Client: What chemical problem does this site pose for a nanobody?

Consultant: The target, a barstar (barnase inhibitor) domain-containing protein from Pseudomonadota, mixes greasy side chains with charged groups and exposed backbone. A binder has to cover the nonpolar patches without leaving polar groups stranded. All structures and outcomes here are computed, and no experiment supports them.

Client: The target sequence is: MNFRYLNERPHVFLDEVFFVQVDPGITDKTDLFNFYYRAMWFPGYFGFNWDAMYDFLCDISWIKKRRILIIHNGLPGMEVNDMGKYFSVLNDVCDSWNGKNHSLHDFQVYFDFTDKDVVEKFIVRK

The starting nanobody is: QVQLQESGGGLVQPGGSLRLSCAASGSISSLVQIGWYRQAPGKQREQVATILKVGIELYADSVKGRFTISRDNAKNTVYLQMNSLKPEDTAVYYCNAVRWIKGGYTEESWGQGTQVTVSS

A model of the two together, with the target as the first chain:
Amino acid sequence: MNFRYLNERPHVFLDEVFFVQVDPGITDKTDLFNFYYRAMWFPGYFGFNWDAMYDFLCDISWIKKRRILIIHNGLPGMEVNDMGKYFSVLNDVCDSWNGKNHSLHDFQVYFDFTDKDVVEKFIVRK
Amino acid sequence: QVQLQESGGGLVQPGGSLRLSCAASGSISSLVQIGWYRQAPGKQREQVATILKVGIELYADSVKGRFTISRDNAKNTVYLQMNSLKPEDTAVYYCNAVRWIKGGYTEESWGQGTQVTVSS
Repeated sequence: MNFRYLNERPHVFLDEVFFVQVDPGITDKTDLFNFYYRAMWFPGYFGFNWDAMYDFLCDISWIKKRRILIIHNGLPGMEVNDMGKYFSVLNDVCDSWNGKNHSLHDFQVYFDFTDKDVVEKFIVRK
Repeated sequence: QVQLQESGGGLVQPGGSLRLSCAASGSISSLVQIGWYRQAPGKQREQVATILKVGIELYADSVKGRFTISRDNAKNTVYLQMNSLKPEDTAVYYCNAVRWIKGGYTEESWGQGTQVTVSS
């Protein structure tokens, strides 16, 4: 399982981490793509689609911090198909980073523990 | 806009302790994050400790093991317990809070700061 579920308060050092807190108020994919574009400093040639999001999250060469934390305190309220694509992209990105030798980043995705069953249902469907 | 008021700064000897408080004008449990920055004379402001909505605590390497951030949601107050203080910790300490606004943007709020001086 590529996702972590928070039920404790880990201590993290600022010099080692770049973190993104995903806005649970997001309700459509356009807002999600714009959120990531701003929050992760995506280069200006970002295409604002799921393939581009996968490609850019597998790259992250413009960020120097080794640890990349994507944190969800609550889930975006997008339609079912877009929620499924979002979780699938994040899962595939985690697989990509975990499969690399000498990777530039540790890429970690966190959800609230109360969302575990919902998130896992989307992943199991595929 | 969240209003923030710091307190608890002062003069302390090396090895001593201080506890800073930051009182917020509204609920802190809904903030994206709340925490502390500091700025020493002639230096850039740096993040010291921050607690995220989800409860993750982030610390600068320079304060590892010496400072502890905590919050009291009922009092809308965040604390910075500073132990084993060093002259290098001398700075104005600022409370900082971040909240979501529409469209996935954020809004930062800053306190006026409280002076911490660590000197013999």

How do they meet?

Consultant: With each chain numbered sequentially, rather than by an antibody scheme, CDR1 meets the target's Gln21. CDR2 runs along target residues Arg9 to Leu14 and also covers Phe19 and Ile71, while CDR3 reaches the target's Asp23, Phe35 and Arg38. Each trial makes substitutions in the binder and is compared with the reference, the best design up to that point.

Client: What does Tyr59→Val in CDR2 do?

Consultant: Predicted affinity increases greatly, and this becomes the reference. Tyrosine lies against the target's His11 and Phe13 and pairs its backbone with Val12 and Leu14. Valine keeps only the Leu14 pairing, but new hydrogen bonds form from binder Asp61 to target Asp15 and from binder Trp100 to target Gln21. The smaller residue may let the nanobody settle differently.

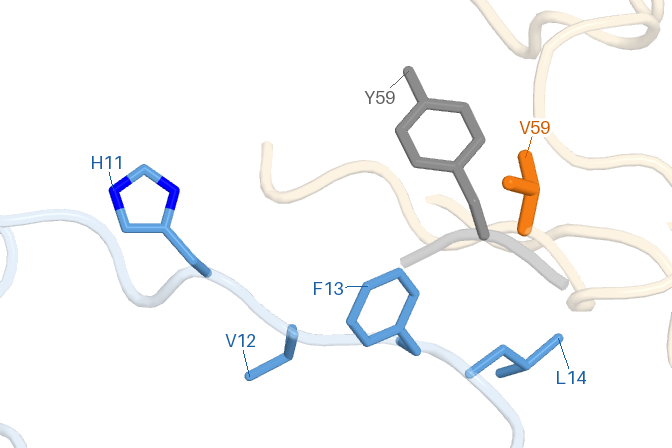
Tyr59→Val beside target His11, Val12, Phe13 and Leu14, with the old side chain gray, the new one orange and target residues blue. Each close-up shows one of several predicted models, with close polar atoms joined by dashes; a bond that most other predictions lack is treated as absent in the text.

Client: How about Gln33→Ile in CDR1 with Trp100→Asn in CDR3?

Consultant: That design is a far poorer predicted binder. Gln33 rests on the target's Phe19 and hydrogen-bonds to Gln21, which isoleucine only grazes. Tryptophan covers target Gln21 through Pro24, whereas asparagine reaches just Asp23, albeit with a hydrogen bond. Either loss could be responsible.

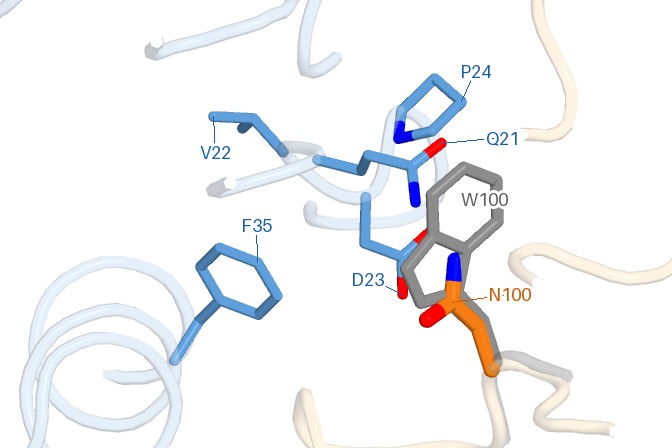
Trp100→Asn near target Gln21, Val22, Asp23, Pro24 and Phe35.

Client: And Trp100→Phe with Gly104→Ser, both in CDR3?

Consultant: The pair outperforms in silico and is carried forward. Phenylalanine gives up tryptophan's hydrogen bond to the target's Gln21 backbone and sits against Asp23 and Phe35. Serine keeps glycine's backbone bond to target Arg38 and adds a hydrogen bond to Asp23. A hydroxyl suits a carboxylate, and aromatic rings suit each other, but the credit cannot be divided.

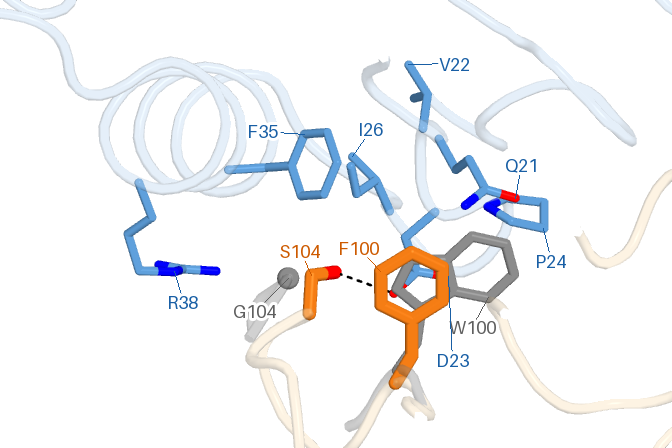
Trp100→Phe and Gly104→Ser with target Gln21, Asp23, Phe35 and Arg38.

Client: What happens with Ile56→Gln in CDR2?

Consultant: It is expected to be a much weaker binder, so Ile56 stays. Isoleucine leans on the target's Pro10, and glutamine trades that for a hydrogen bond to the proline's backbone. The bond probably fails to repay the lost nonpolar contact and the cost of taking an amide out of water.

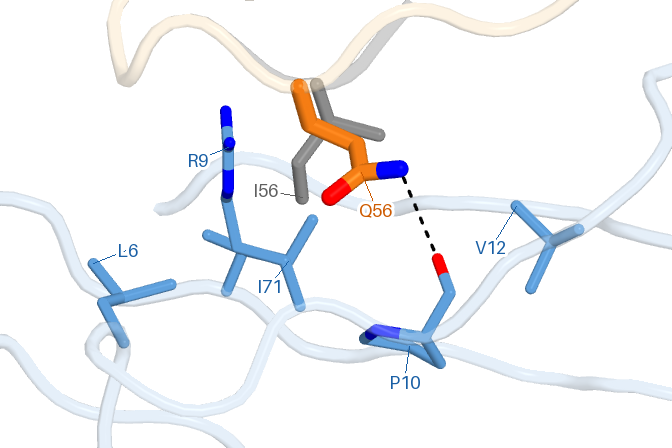
Ile56→Gln among target Leu6, Pro10, Val12 and Ile71.

Client: What about Val32→Asn in CDR1?

Consultant: Predicted affinity decreases sharply. Asparagine retains the backbone hydrogen bond to the target's Gln21 but not valine's packing against it. The binder also loses the bonds from Gln33 to target Gln21 and from Ser104 to target Asp23, which suggests that a polar side chain here unsettles the surrounding loops.

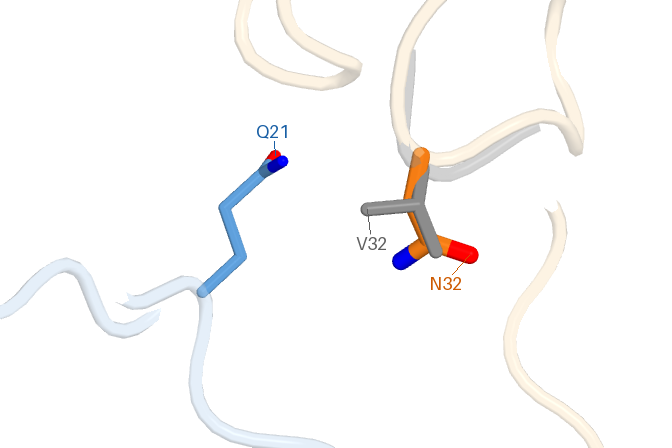
Val32→Asn next to target Gln21.

Client: How does Tyr105→Arg in CDR3 fare?

Consultant: Predicted affinity is essentially unchanged, and the reference stands. Both side chains lie against the target's Arg38. Arginine brings a like charge close to it, but guanidinium groups can stack, and surrounding water may soften the repulsion.

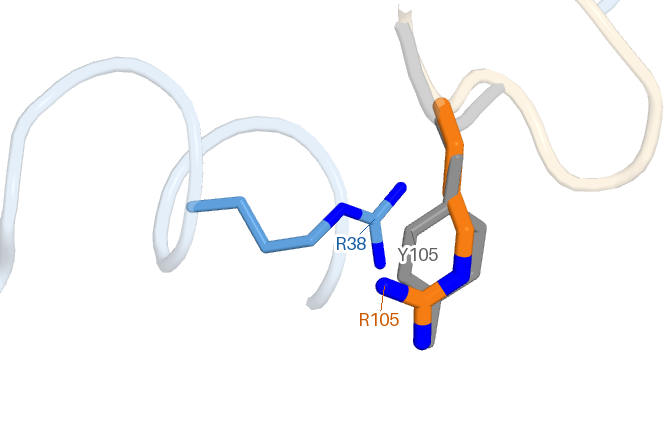
Tyr105→Arg alongside target Arg38.

Client: And Val32→Ile?

Consultant: This is a better predicted binder, and it takes over as the reference. The backbone bond to the target's Gln21 persists, while valine's packing on that residue actually disappears, so the contacts do not explain the gain. Possibly a slightly larger side chain, still nonpolar and beta-branched, supports CDR1 better.

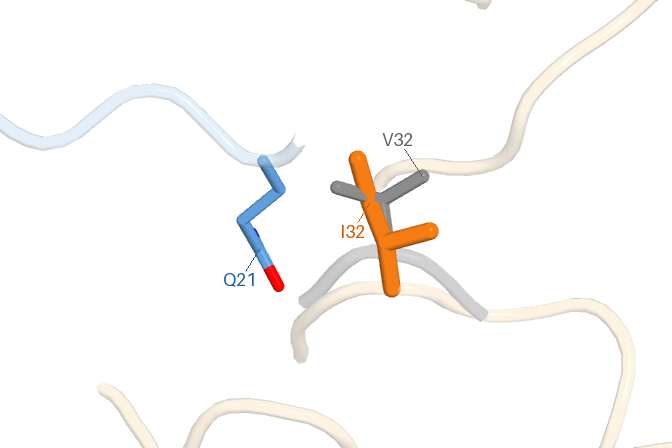
Val32→Ile next to target Gln21.

Client: What comes of Gln33→Arg?

Consultant: It underperforms in silico, so glutamine is retained. Arginine still touches the target's Phe19 and hydrogen-bonds to Gln21, but binder Leu58 loses contact with target Val17. The longer, charged side chain may provide the same interactions at some cost to the fit nearby.

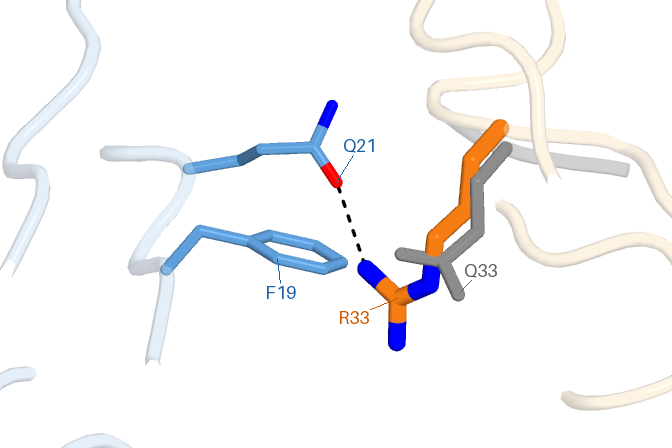
Gln33→Arg with target Phe19 and Gln21.

Client: Suppose Ile32→Met is combined with Ser104→Trp?

Consultant: The result is expected to be a far weaker binder. Methionine keeps the backbone bond to the target's Gln21 and adds packing there. Tryptophan spreads over target Asp31, Asn34, Phe35 and Arg38, but forfeits serine's hydrogen bonds to Asp23 and Arg38. Binder Gly103 also loses its bond to Arg38. Bulk may be displacing CDR3, though methionine could share the blame.

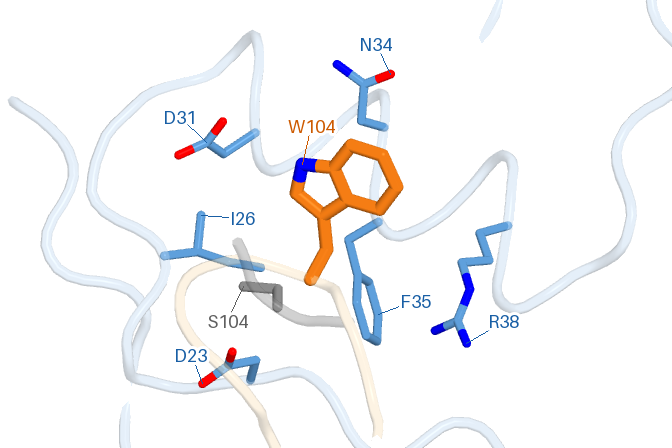
Ser104→Trp among target Asp23, Asp31, Asn34, Phe35 and Arg38.

Client: What about Val54→Tyr and Gly55→Tyr in CDR2?

Consultant: Predicted affinity decreases, and neither is kept. Valine nestles against the target's Leu6, Ile71 and Asn73, whereas Tyr54 finds no lasting contact. Tyr55 preserves the backbone bond to target Arg9 and adds packing on Leu6 and Arg9. Vacating valine's patch is a plausible cause, although the pair does not isolate it.

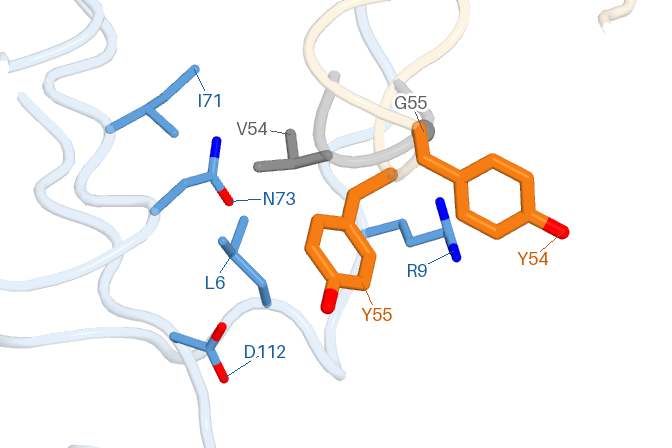
Val54→Tyr and Gly55→Tyr near target Leu6, Arg9, Ile71 and Asn73.

Client: How does Phe100→Met compare?

Consultant: It underperforms badly in silico. Phenylalanine in this reference covers the target's Val22, Asp23 and Phe35, while methionine touches only Asp23. Binder Gly103 swaps its backbone bond from target Arg38 to Asp23, and binder Gln33 and Ser104 lose their bonds to Gln21 and Asp23, respectively. A rigid ring seems to brace this region in a way that a flexible chain cannot.

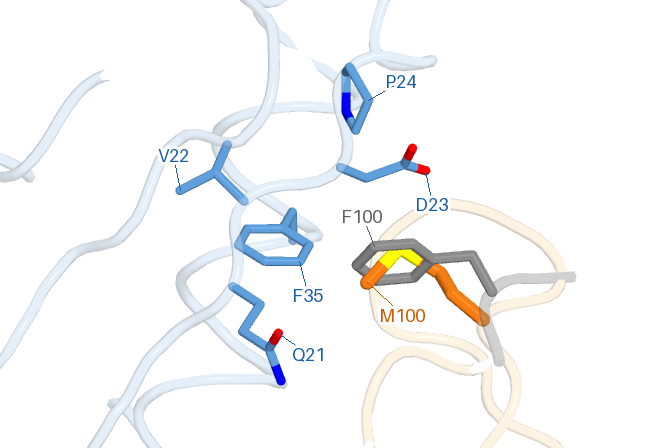
Phe100→Met with target Val22, Asp23 and Phe35.

Client: And Ile56→Leu?

Consultant: Predicted affinity holds about level, so isoleucine remains. Leucine rests on the target's Pro10 just as isoleucine does. Taken with the glutamine result, this suggests that nonpolar character matters more here than exact branching.

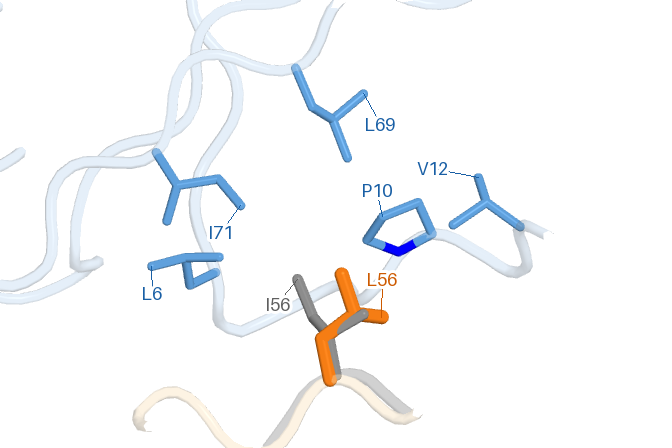
Ile56→Leu among target Leu6, Pro10, Val12 and Ile71.

Client: What does Ile32→Gln do?

Consultant: It gives a poorer predicted binder. The backbone bond to the target's Gln21 survives, but the neighbouring binder Gln33 loses its hydrogen bond to that residue, as it does with asparagine at position 32. An amide here appears to disturb its neighbour.

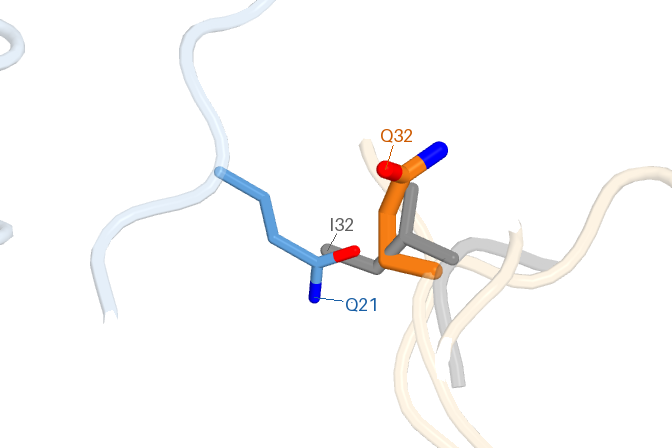
Ile32→Gln next to target Gln21.

Client: What about Gln33→Asn together with Val59→Tyr?

Consultant: Predicted affinity decreases steeply. Asparagine, a carbon shorter than glutamine, only brushes the target's Phe19 and Gln21 and loses the hydrogen bond. Tyrosine keeps the backbone pairing with target Leu14 without regaining its original side-chain contacts. Both may hurt, since valine is strongly favored over tyrosine when that position is changed alone in the starting design.

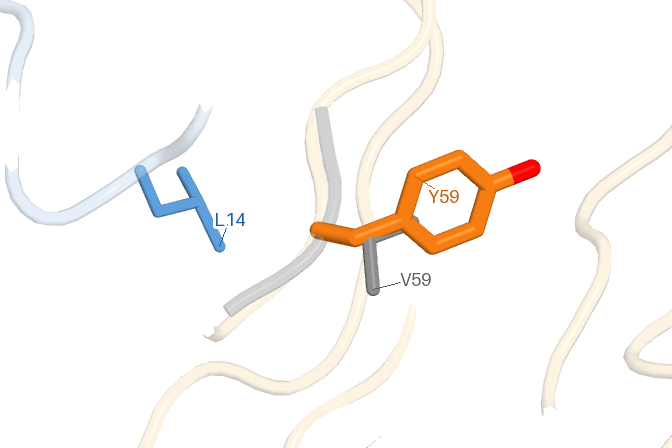
Val59→Tyr beside target Leu14.

Client: And Tyr105→Phe?

Consultant: It performs about equally in silico and is not adopted. The ring still lies on the target's Arg38, and binder Asp61 picks up contact with target Asp15. Tyrosine's hydroxyl seems dispensable.

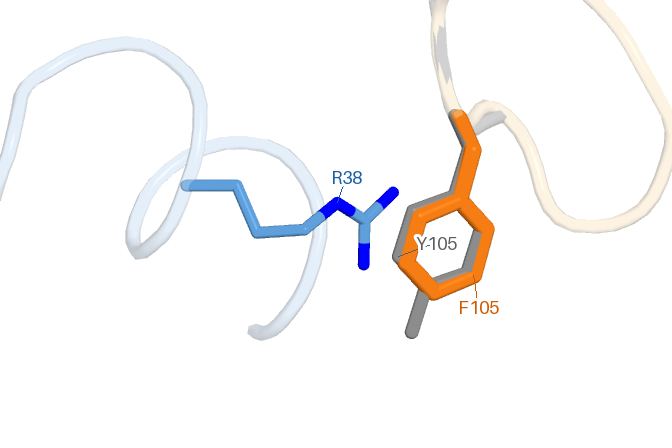
Tyr105→Phe alongside target Arg38.

Client: How about Leu52→Val in CDR2 with Tyr105→Leu?

Consultant: That is a much poorer predicted binder. Valine still touches the target's Phe19 and Gln21, and leucine still touches Arg38. However, CDR2 gains contacts with target Asn73 and Asp112, while the backbone bonds from binder Ile32 to Gln21 and binder Gly55 to Arg9 disappear. Shortening residue 52 may shift the loop, but removing the ring at 105 could also contribute.

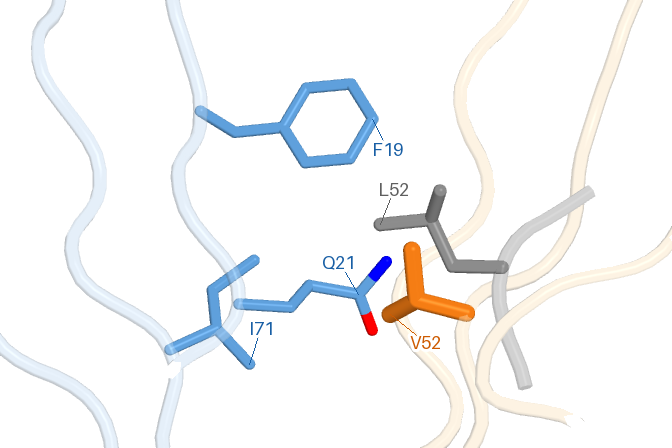
Leu52→Val near target Phe19, Gln21 and Ile71.

Client: Which design comes out best overall?

Consultant: The one carrying Val32→Ile, Tyr59→Val, Trp100→Phe and Gly104→Ser. It is expected to be a far stronger binder than the starting nanobody, and its interface is modelled with confidence.

Its sequence is: QVQLQESGGGLVQPGGSLRLSCAASGSISSLIQIGWYRQAPGKQREQVATILKVGIELVADSVKGRFTISRDNAKNTVYLQMNSLKPEDTAVYYCNAVRFIKGSYTEESWGQGTQVTVSS

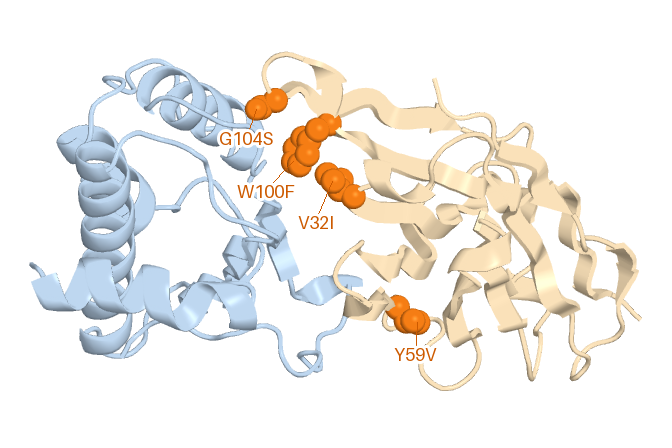
The whole final complex, with the target pale blue, the binder pale orange and side chains that differ from the start as orange spheres.

Client: So what does this target want from a binder?

Consultant: Along CDR2, the predictions favor a nonpolar surface: Leu52 and Leu58 over the target's Phe19, Val54 against its Leu6 and Ile71, and isoleucine or leucine at 56 on its Pro10. Valine is preferred to tyrosine at 59, where the backbone pairs with target Leu14.

In CDR1, they favor isoleucine at 32 and glutamine at 33, both hydrogen-bonding to target Gln21, the former through its backbone. In CDR3, they favor an aromatic ring at 100, best as phenylalanine paired with a serine at 104 that bonds to target Asp23 and Arg38. Position 105 accepts tyrosine, phenylalanine or arginine.

They argue against amide side chains at 32 or 56, arginine at 33 and methionine at 100. Bulky rings at 54, 55 or 104 and shorter side chains at 33 or 52 also look risky, though that evidence comes only from paired substitutions.